Scientist: What is the target?

Colleague: It is mL53 from Chironomidae, the non-biting midges, a protein of the large subunit of the mitochondrial ribosome. The sequence may be one domain of it.

Scientist: Here are the two chains, beginning with the target.

Target sequence: MSVKFYGRVVRIGGIATAISNQIKLINFKGVKRVNVKFDPFDEKADIARNYLFYISSPKINETNPNCVIKTDVICNRERPTISFQLIPQVQEAAKIKTVKIELENLSMLELLTATNQHISALAPKETVSSSLKTKSEKKRASGGRRK

Starting binder, a 94-residue minibinder: GRPPRIIFELPKEGLIPFALIIFRAMKENPLSEEEYEEAMEILRQLYEAYKRGEDVKVEIPPPLAPYLNLDKVDYDEERLRRALEFLEERFGNQ

A model of the two together, with the target as the first chain:
Amino acid sequence: MSVKFYGRVVRIGGIATAISNQIKLINFKGVKRVNVKFDPFDEKADIARNYLFYISSPKINETNPNCVIKTDVICNRERPTISFQLIPQVQEAAKIKTVKIELENLSMLELLTATNQHISALAPKETVSSSLKTKSEKKRASGGRRK
Amino acid sequence: GRPPRIIFELPKEGLIPFALIIFRAMKENPLSEEEYEEAMEILRQLYEAYKRGEDVKVEIPPPLAPYLNLDKVDYDEERLRRALEFLEERFGNQ
């Protein structure tokens, strides 16, 4: 669908799709706690507020139901930030304790992209479970009930 | 002023490993002169913290942040040794 007018249709088709794609990639398996620090009355608060909305979705919660999302309201000159406390397994493997993203001058797309590049990338890779045998175990499991 | 940053809190054991991440970003990407100088300043901070045996919070400017590939980190002993040797040669008597 080409757009004759650059305006809102191009923005919707390009930017909205890019944002949706980044949200699909978010994986908090390596994250113990997310702390969103911002002033709700700041003119830039919408970025933090919308980010909270996206990461609170059931889809992202499924990546790590144990991940705690906390909001800290500030009223001083502190910069708004999102802080990620990593789980001990990831801290040991990557040798990184926390990752903090300053929100000042970030677009939503940039923030989501940074989340995926620096947080989702740290998610532990699932290895073969000791309970899994092969990719065709579905045939044996359905035919031979072990429980 | 500077663009907003991504900040990594590193234990002292992660300083040389994180330097490998910076070296990879520098090797794999055509950095501008400004980006190169920012990367070298980060490497200097990592080395100085390493010498003090201290944890550090490293601030990564947004122009460099996209170049950091954390899912491809290889903390091979040989690579860590060469990274430390480079840092000592470049910054050791500065």

Where does the binder sit, and how does it hold on?

Colleague: The site centers on target strand residues Lys97 to Glu102, with Arg8 on a strand nearby. Around them are helix residues such as Gln117, His118, Ala121 and Leu122, and loop residues including Tyr6, Arg79, Lys95, Ile96 and Asn105. The binder's first strand, Arg5 to Leu10, pairs with the target strand backbone to backbone. Binder Ile6, Phe8 and Leu10 add greasy contacts, while binder Glu9 and Asp55 sit near target Lys97. Farther along the binder, Ala65 to Tyr75 meets the target's helices and Ala94.

Scientist: Are these structures and binding changes measured?

Colleague: No. Every structure and every change in binding discussed here is a computer prediction, not a measurement.

Scientist: Trial 1 is I7W + F18Y. Binder Ile7 packs against target Lys100 and Glu102, and Phe18 only grazes Ile96. What happens?

Colleague: The double mutant is expected to be a much weaker binder, so the start remains the best design so far. Trp7 keeps Ile7's listed contacts, and Tyr18 has no steady one. The contacts don't explain so large a drop, and the pair can't be separated.

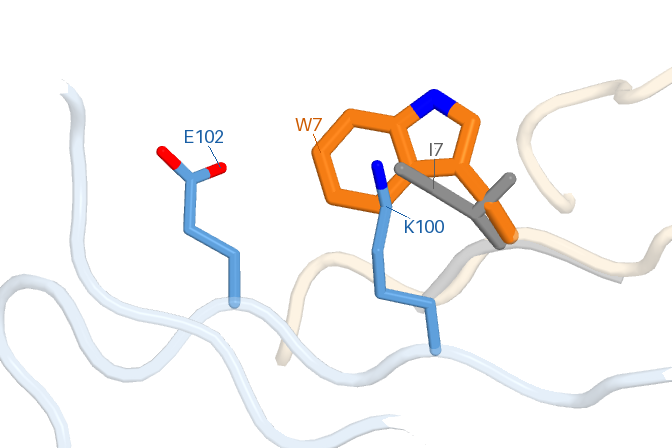
Close-up of I7W, with the old side chain gray, the new one orange, and target Lys100 and Glu102 blue. Only one of the repeated predictions is pictured each time, with dashes for its possible hydrogen bonds; the text follows the consensus of the predictions, so the two can differ.

Scientist: Trial 2 is I6A + L70F. Binder Ile6 packs on target Ile101 and His118; Leu70 packs on His118 and Leu122.

Colleague: Together they are expected to make a weaker binder, and neither is kept. Ala6 has only slight contact left with Lys100 and His118, while Phe70 gains Ile96. The small alanine probably fills less of the greasy contact, but the trial can't say which mutation does the harm.

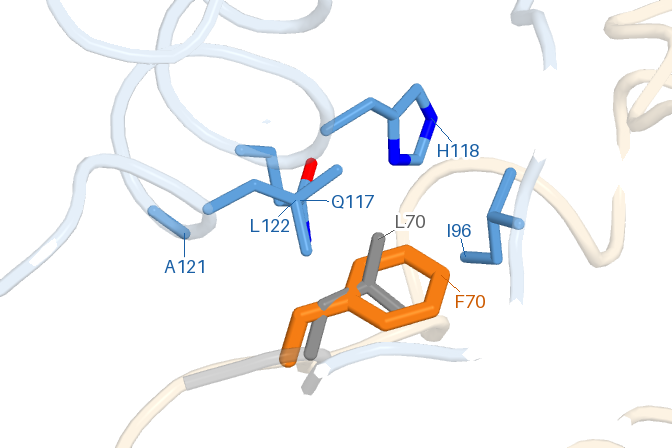
Close-up of L70F, with target Ile96, Gln117, His118, Ala121 and Leu122.

Scientist: Trial 3 is a single mutation, P66S. Binder Pro66 makes a backbone hydrogen bond to target Gln117. Does serine change much?

Colleague: It does: the mutant is expected to be a stronger binder, and it becomes the best design so far. Ser66 keeps the backbone bond to Gln117 and now also packs on target Tyr6, although neighboring Ala65 loses its own bond to Gln117. The small, polar side chain may suit the place beside Tyr6 better than proline.

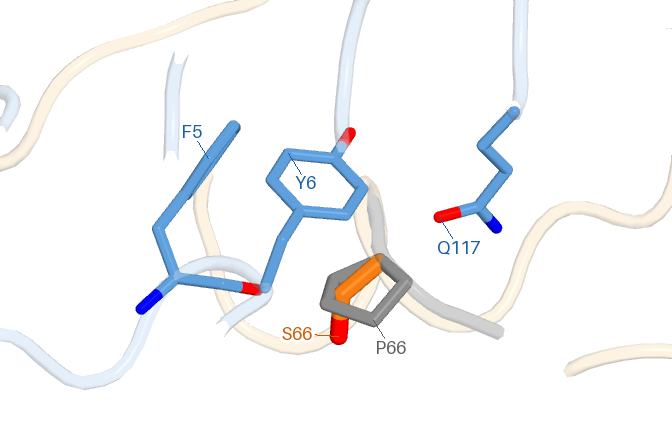
Close-up of P66S, with target Phe5, Tyr6 and Gln117.

Scientist: Trial 4 builds on that with F8Y + E13D. Binder Phe8 packs on target Ile96, Val99 and His118, and Glu13 hardly reaches Lys95.

Colleague: No real change is expected in binding, so the pair is not carried forward. Tyr8 still packs on Ile96 and Val99 and now hydrogen-bonds to His118. Asp13 forms a salt bridge with Lys95. Those new polar contacts bring no predicted gain, perhaps because polar and charged groups also give up water when they bind.

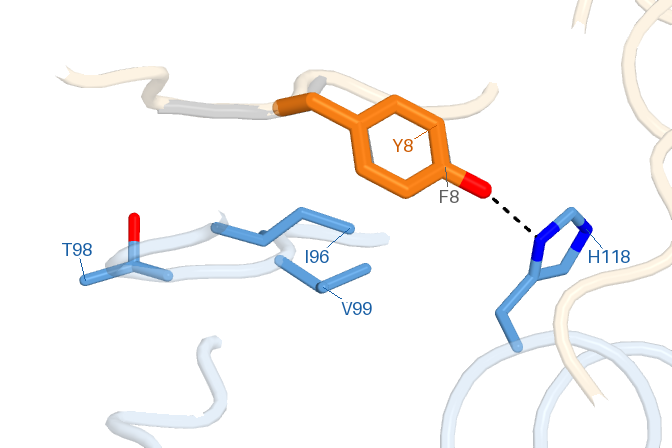
Close-up of F8Y, with target Ile96, Thr98, Val99 and His118.

Scientist: Trial 5 is E9K + L10Y. Binder Glu9 pairs with target Lys97 and Thr98 through its backbone and forms a salt bridge with Lys97; Leu10 packs on Ile96.

Colleague: This one is expected to be a far weaker binder, and the best design so far stands. The model no longer places the binder with confidence, so there are no new contacts to read. Lysine at position 9 would put a positive charge near Lys97, a likely source of repulsion, though L10Y may contribute too.

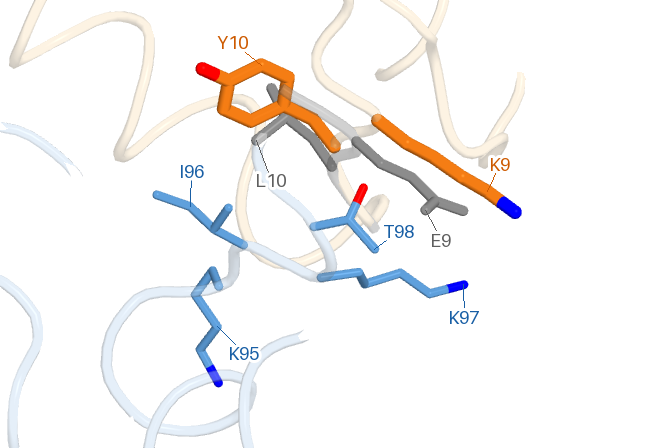
Close-up of E9K + L10Y, laid onto the earlier design's pose, with target Lys95, Ile96, Lys97 and Thr98.

Scientist: Trial 6 is R2Y + F8M. Binder Arg2 has a salt bridge with target Glu102 and a backbone hydrogen bond to Asn105, but sits close to Arg79, another positive charge. Phe8 has the contacts you described.

Colleague: Again a much weaker binder is expected, and both mutations are dropped. Tyr2 packs on Asn105 but loses the salt bridge and the backbone bond. Met8 keeps Ile96 and Val99 and loses His118. Which loss matters is unclear from this pair alone.

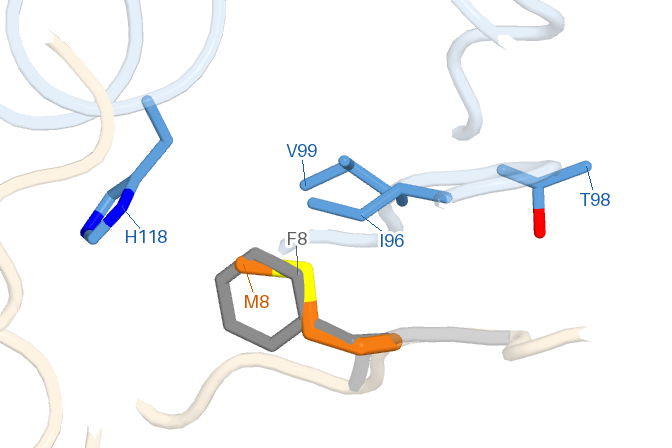
Close-up of F8M, with target Ile96, Thr98, Val99 and His118.

Scientist: Trial 7 is R5E + F18V. Binder Arg5 bonds to target Glu102 through its backbone, and Phe18 packs on Ile96.

Colleague: The prediction is a weaker binder, so Arg5 and Phe18 stay. Glu5 retains the strand pairing, but Val18 has no steady contact. A negative side chain beside Glu102 probably repels it; the smaller valine may also cost something.

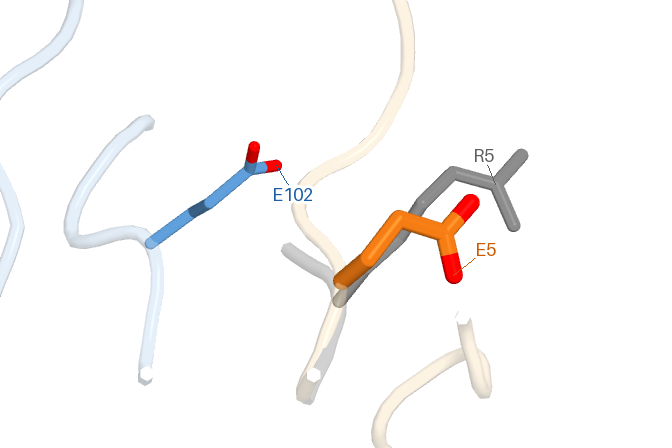
Close-up of R5E, with target Glu102.

Scientist: Trial 8 is P11L, alone. Binder Pro11 follows the first strand and packs on target Lys95 and Lys97.

Colleague: Binding is expected to be far weaker, and proline is kept. The model finds no trustworthy placement for this variant, so its contacts can't be compared. Leucine is also greasy, so loss of greasiness is an unlikely cause; proline's rigidity may matter here.

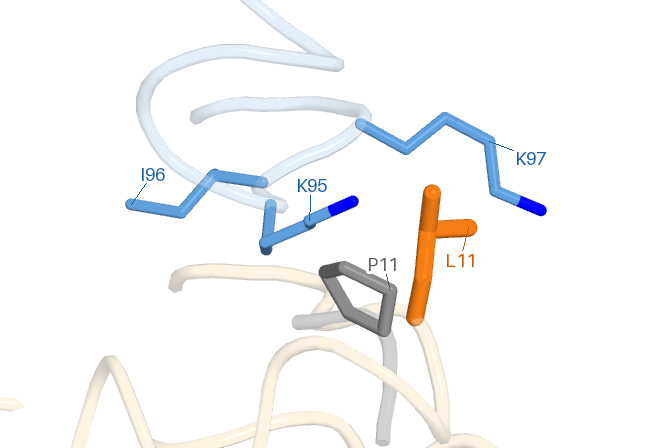
Close-up of P11L, with target Lys95, Ile96 and Lys97.

Scientist: Trial 9 returns to position 9 with E9Q. That keeps nearly the same size but removes the charge that binder Glu9 offers Lys97.

Colleague: The glutamine version is expected to be a weaker binder, and Glu9 remains. Gln9 keeps the strand pairing, the packing and the hydrogen bond to target Thr98. Only the salt bridge with Lys97 is missing, which may be part of the reason.

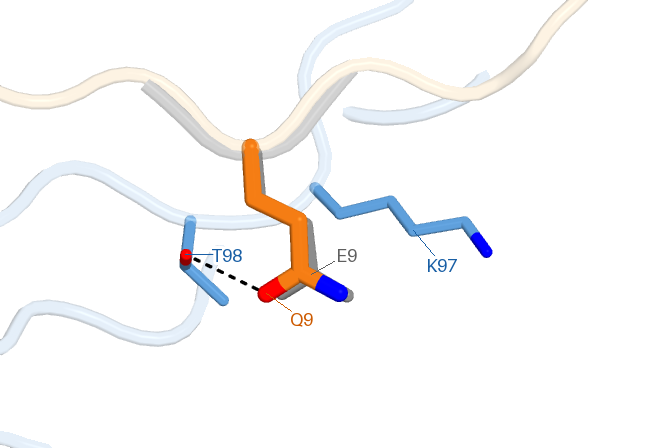
Close-up of E9Q, with target Lys97 and Thr98.

Scientist: Trial 10 is R2P + R5S. It removes two positive side chains, including the Arg2 salt bridge with target Glu102.

Colleague: Binding is expected to stay about level, and the best design so far is unchanged. Pro2 keeps the backbone bond to Asn105, and Ser5 keeps every backbone bond to Glu102. Since those bonds come from the binder's backbone, they can survive a change of side chain. The Arg2 salt bridge seems dispensable, at least in this pairing.

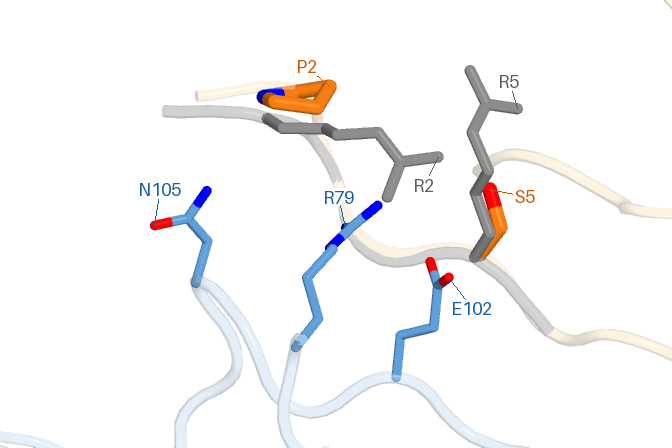
Close-up of R2P + R5S, with target Arg79, Glu102 and Asn105.

Scientist: Trial 11 is E9H. Histidine also gives up the salt bridge between binder Glu9 and target Lys97. Does it behave like glutamine?

Colleague: Not quite: it is expected to bind about as well as the best design so far, which is still kept. His9 preserves the pairing and packing with Lys97 and Thr98 but loses the side-chain bond to Thr98. So a missing salt bridge can't by itself decide the outcome here. Histidine's ring may compensate, but the contacts don't show how.

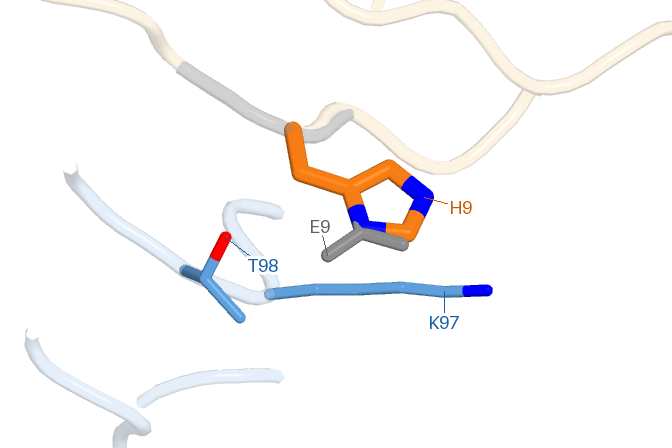
Close-up of E9H, with target Lys97 and Thr98.

Scientist: Trial 12 is E9K + L70D. Lysine returns at position 9, and binder Leu70, which packs on target His118 and Leu122, becomes aspartate.

Colleague: A far weaker binder is expected, and neither mutation goes forward. Once more the model has no confident placement. Lysine would again bring a positive charge toward Lys97, and aspartate would put a charge against greasy Leu122. Both are plausible causes, and the trial doesn't separate them.

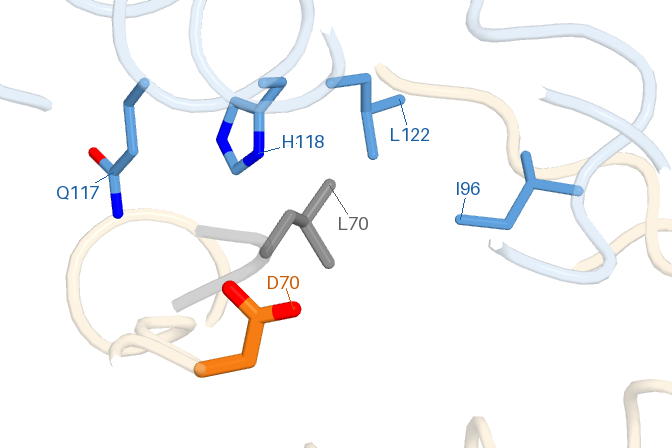
Close-up of L70D, laid onto the earlier design's pose, with target Ile96, Gln117, His118 and Leu122.

Scientist: Trial 13 is P62M + L70I. Binder Pro62 packs on target Phe5, and Leu70 is as before.

Colleague: This pair is expected to be a stronger binder and becomes the best design so far, with P66S retained. Met62 packs on Tyr6 instead of Phe5. Ile70 keeps His118 and Leu122 and adds Ile96, while Phe18 loses its contact there. Added greasy contact may help, but the credit belongs to the pair.

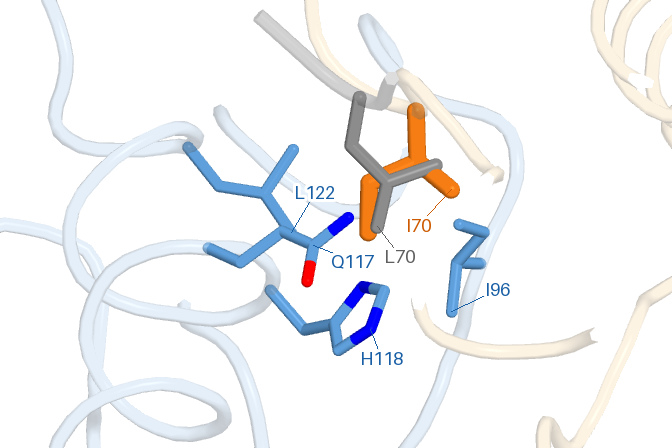
Close-up of L70I, with target Ile96, Gln117, His118 and Leu122.

Scientist: Trial 14 tests F8M by itself, on this new background. Binder Phe8 still packs on target Ile96, Val99 and His118.

Colleague: Little or no difference in binding is expected, so Phe8 stays. Met8 holds on to His118 but loses Ile96 and Val99, while binder Val73 gains Ala94. Methionine is also large and greasy, which may be why it is tolerated.

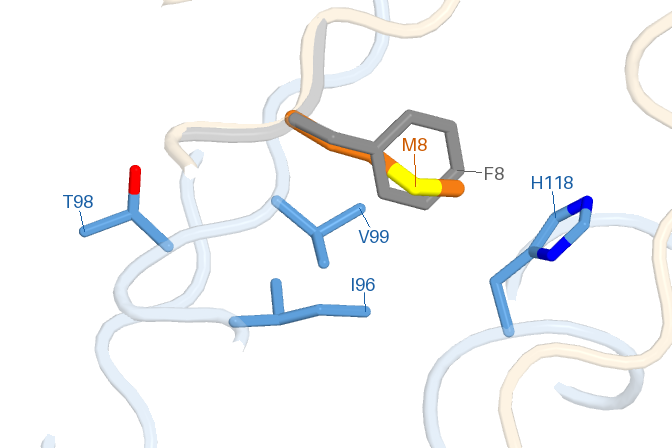
Close-up of F8M on the newer background, with target Ile96, Thr98, Val99 and His118.

Scientist: Trial 15 is I70M. Binder Ile70 touches target Ile96, His118 and Leu122.

Colleague: The two are expected to bind about equally well, and Ile70 is kept. Met70 packs only on Leu122, and Asp71 loses Ala121, but Phe18 regains Ile96. One greasy side chain replaces another, which fits the small effect.

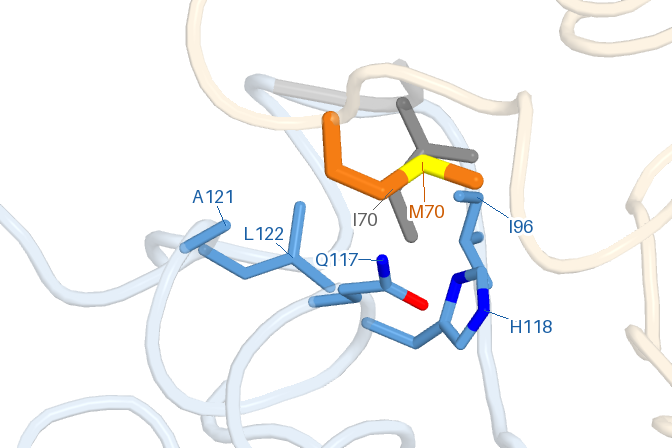
Close-up of I70M, with target Ile96, Gln117, His118, Ala121 and Leu122.

Scientist: So which design is the overall best?

Colleague: The one carrying P66S + P62M + L70I. It is expected to be a far stronger binder than the start, and its modelled interface is confident.

Final binder: GRPPRIIFELPKEGLIPFALIIFRAMKENPLSEEEYEEAMEILRQLYEAYKRGEDVKVEIPMPLASYLNIDKVDYDEERLRRALEFLEERFGNQ

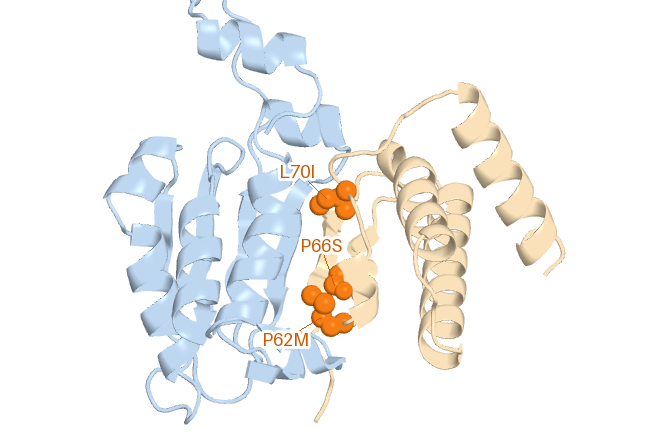
The whole final complex, target pale blue and binder pale orange, with the side chains that differ from the start as orange spheres.

Scientist: What does this target want from a binder?

Colleague: The predictions favor a binder strand paired with target Lys97 to Glu102, with the right side chains along it. Position 9 favors glutamate; histidine is tolerated, glutamine is weaker, and lysine appears only in pairs that fare very badly, so a positive charge near Lys97 is best avoided. At position 5, arginine works and serine seems tolerated, while glutamate beside Glu102 is suspect. Position 8 accepts large greasy or aromatic side chains. Proline at 11 looks important, since leucine alone is predicted to be very costly.

Scientist: And away from the strand?

Colleague: Position 70 suits a greasy side chain near Ile96, His118 and Leu122: isoleucine or methionine, with aspartate a poor bet. Serine at 66 is the clearest single gain, beside Tyr6. Methionine at 62 also reaches Tyr6, but its share of the gain is unknown. Keeping Ile6 and Ile7 is the cautious choice, because their replacements were tried only in pairs that lost. New polar contacts alone are no promise of tighter predicted binding.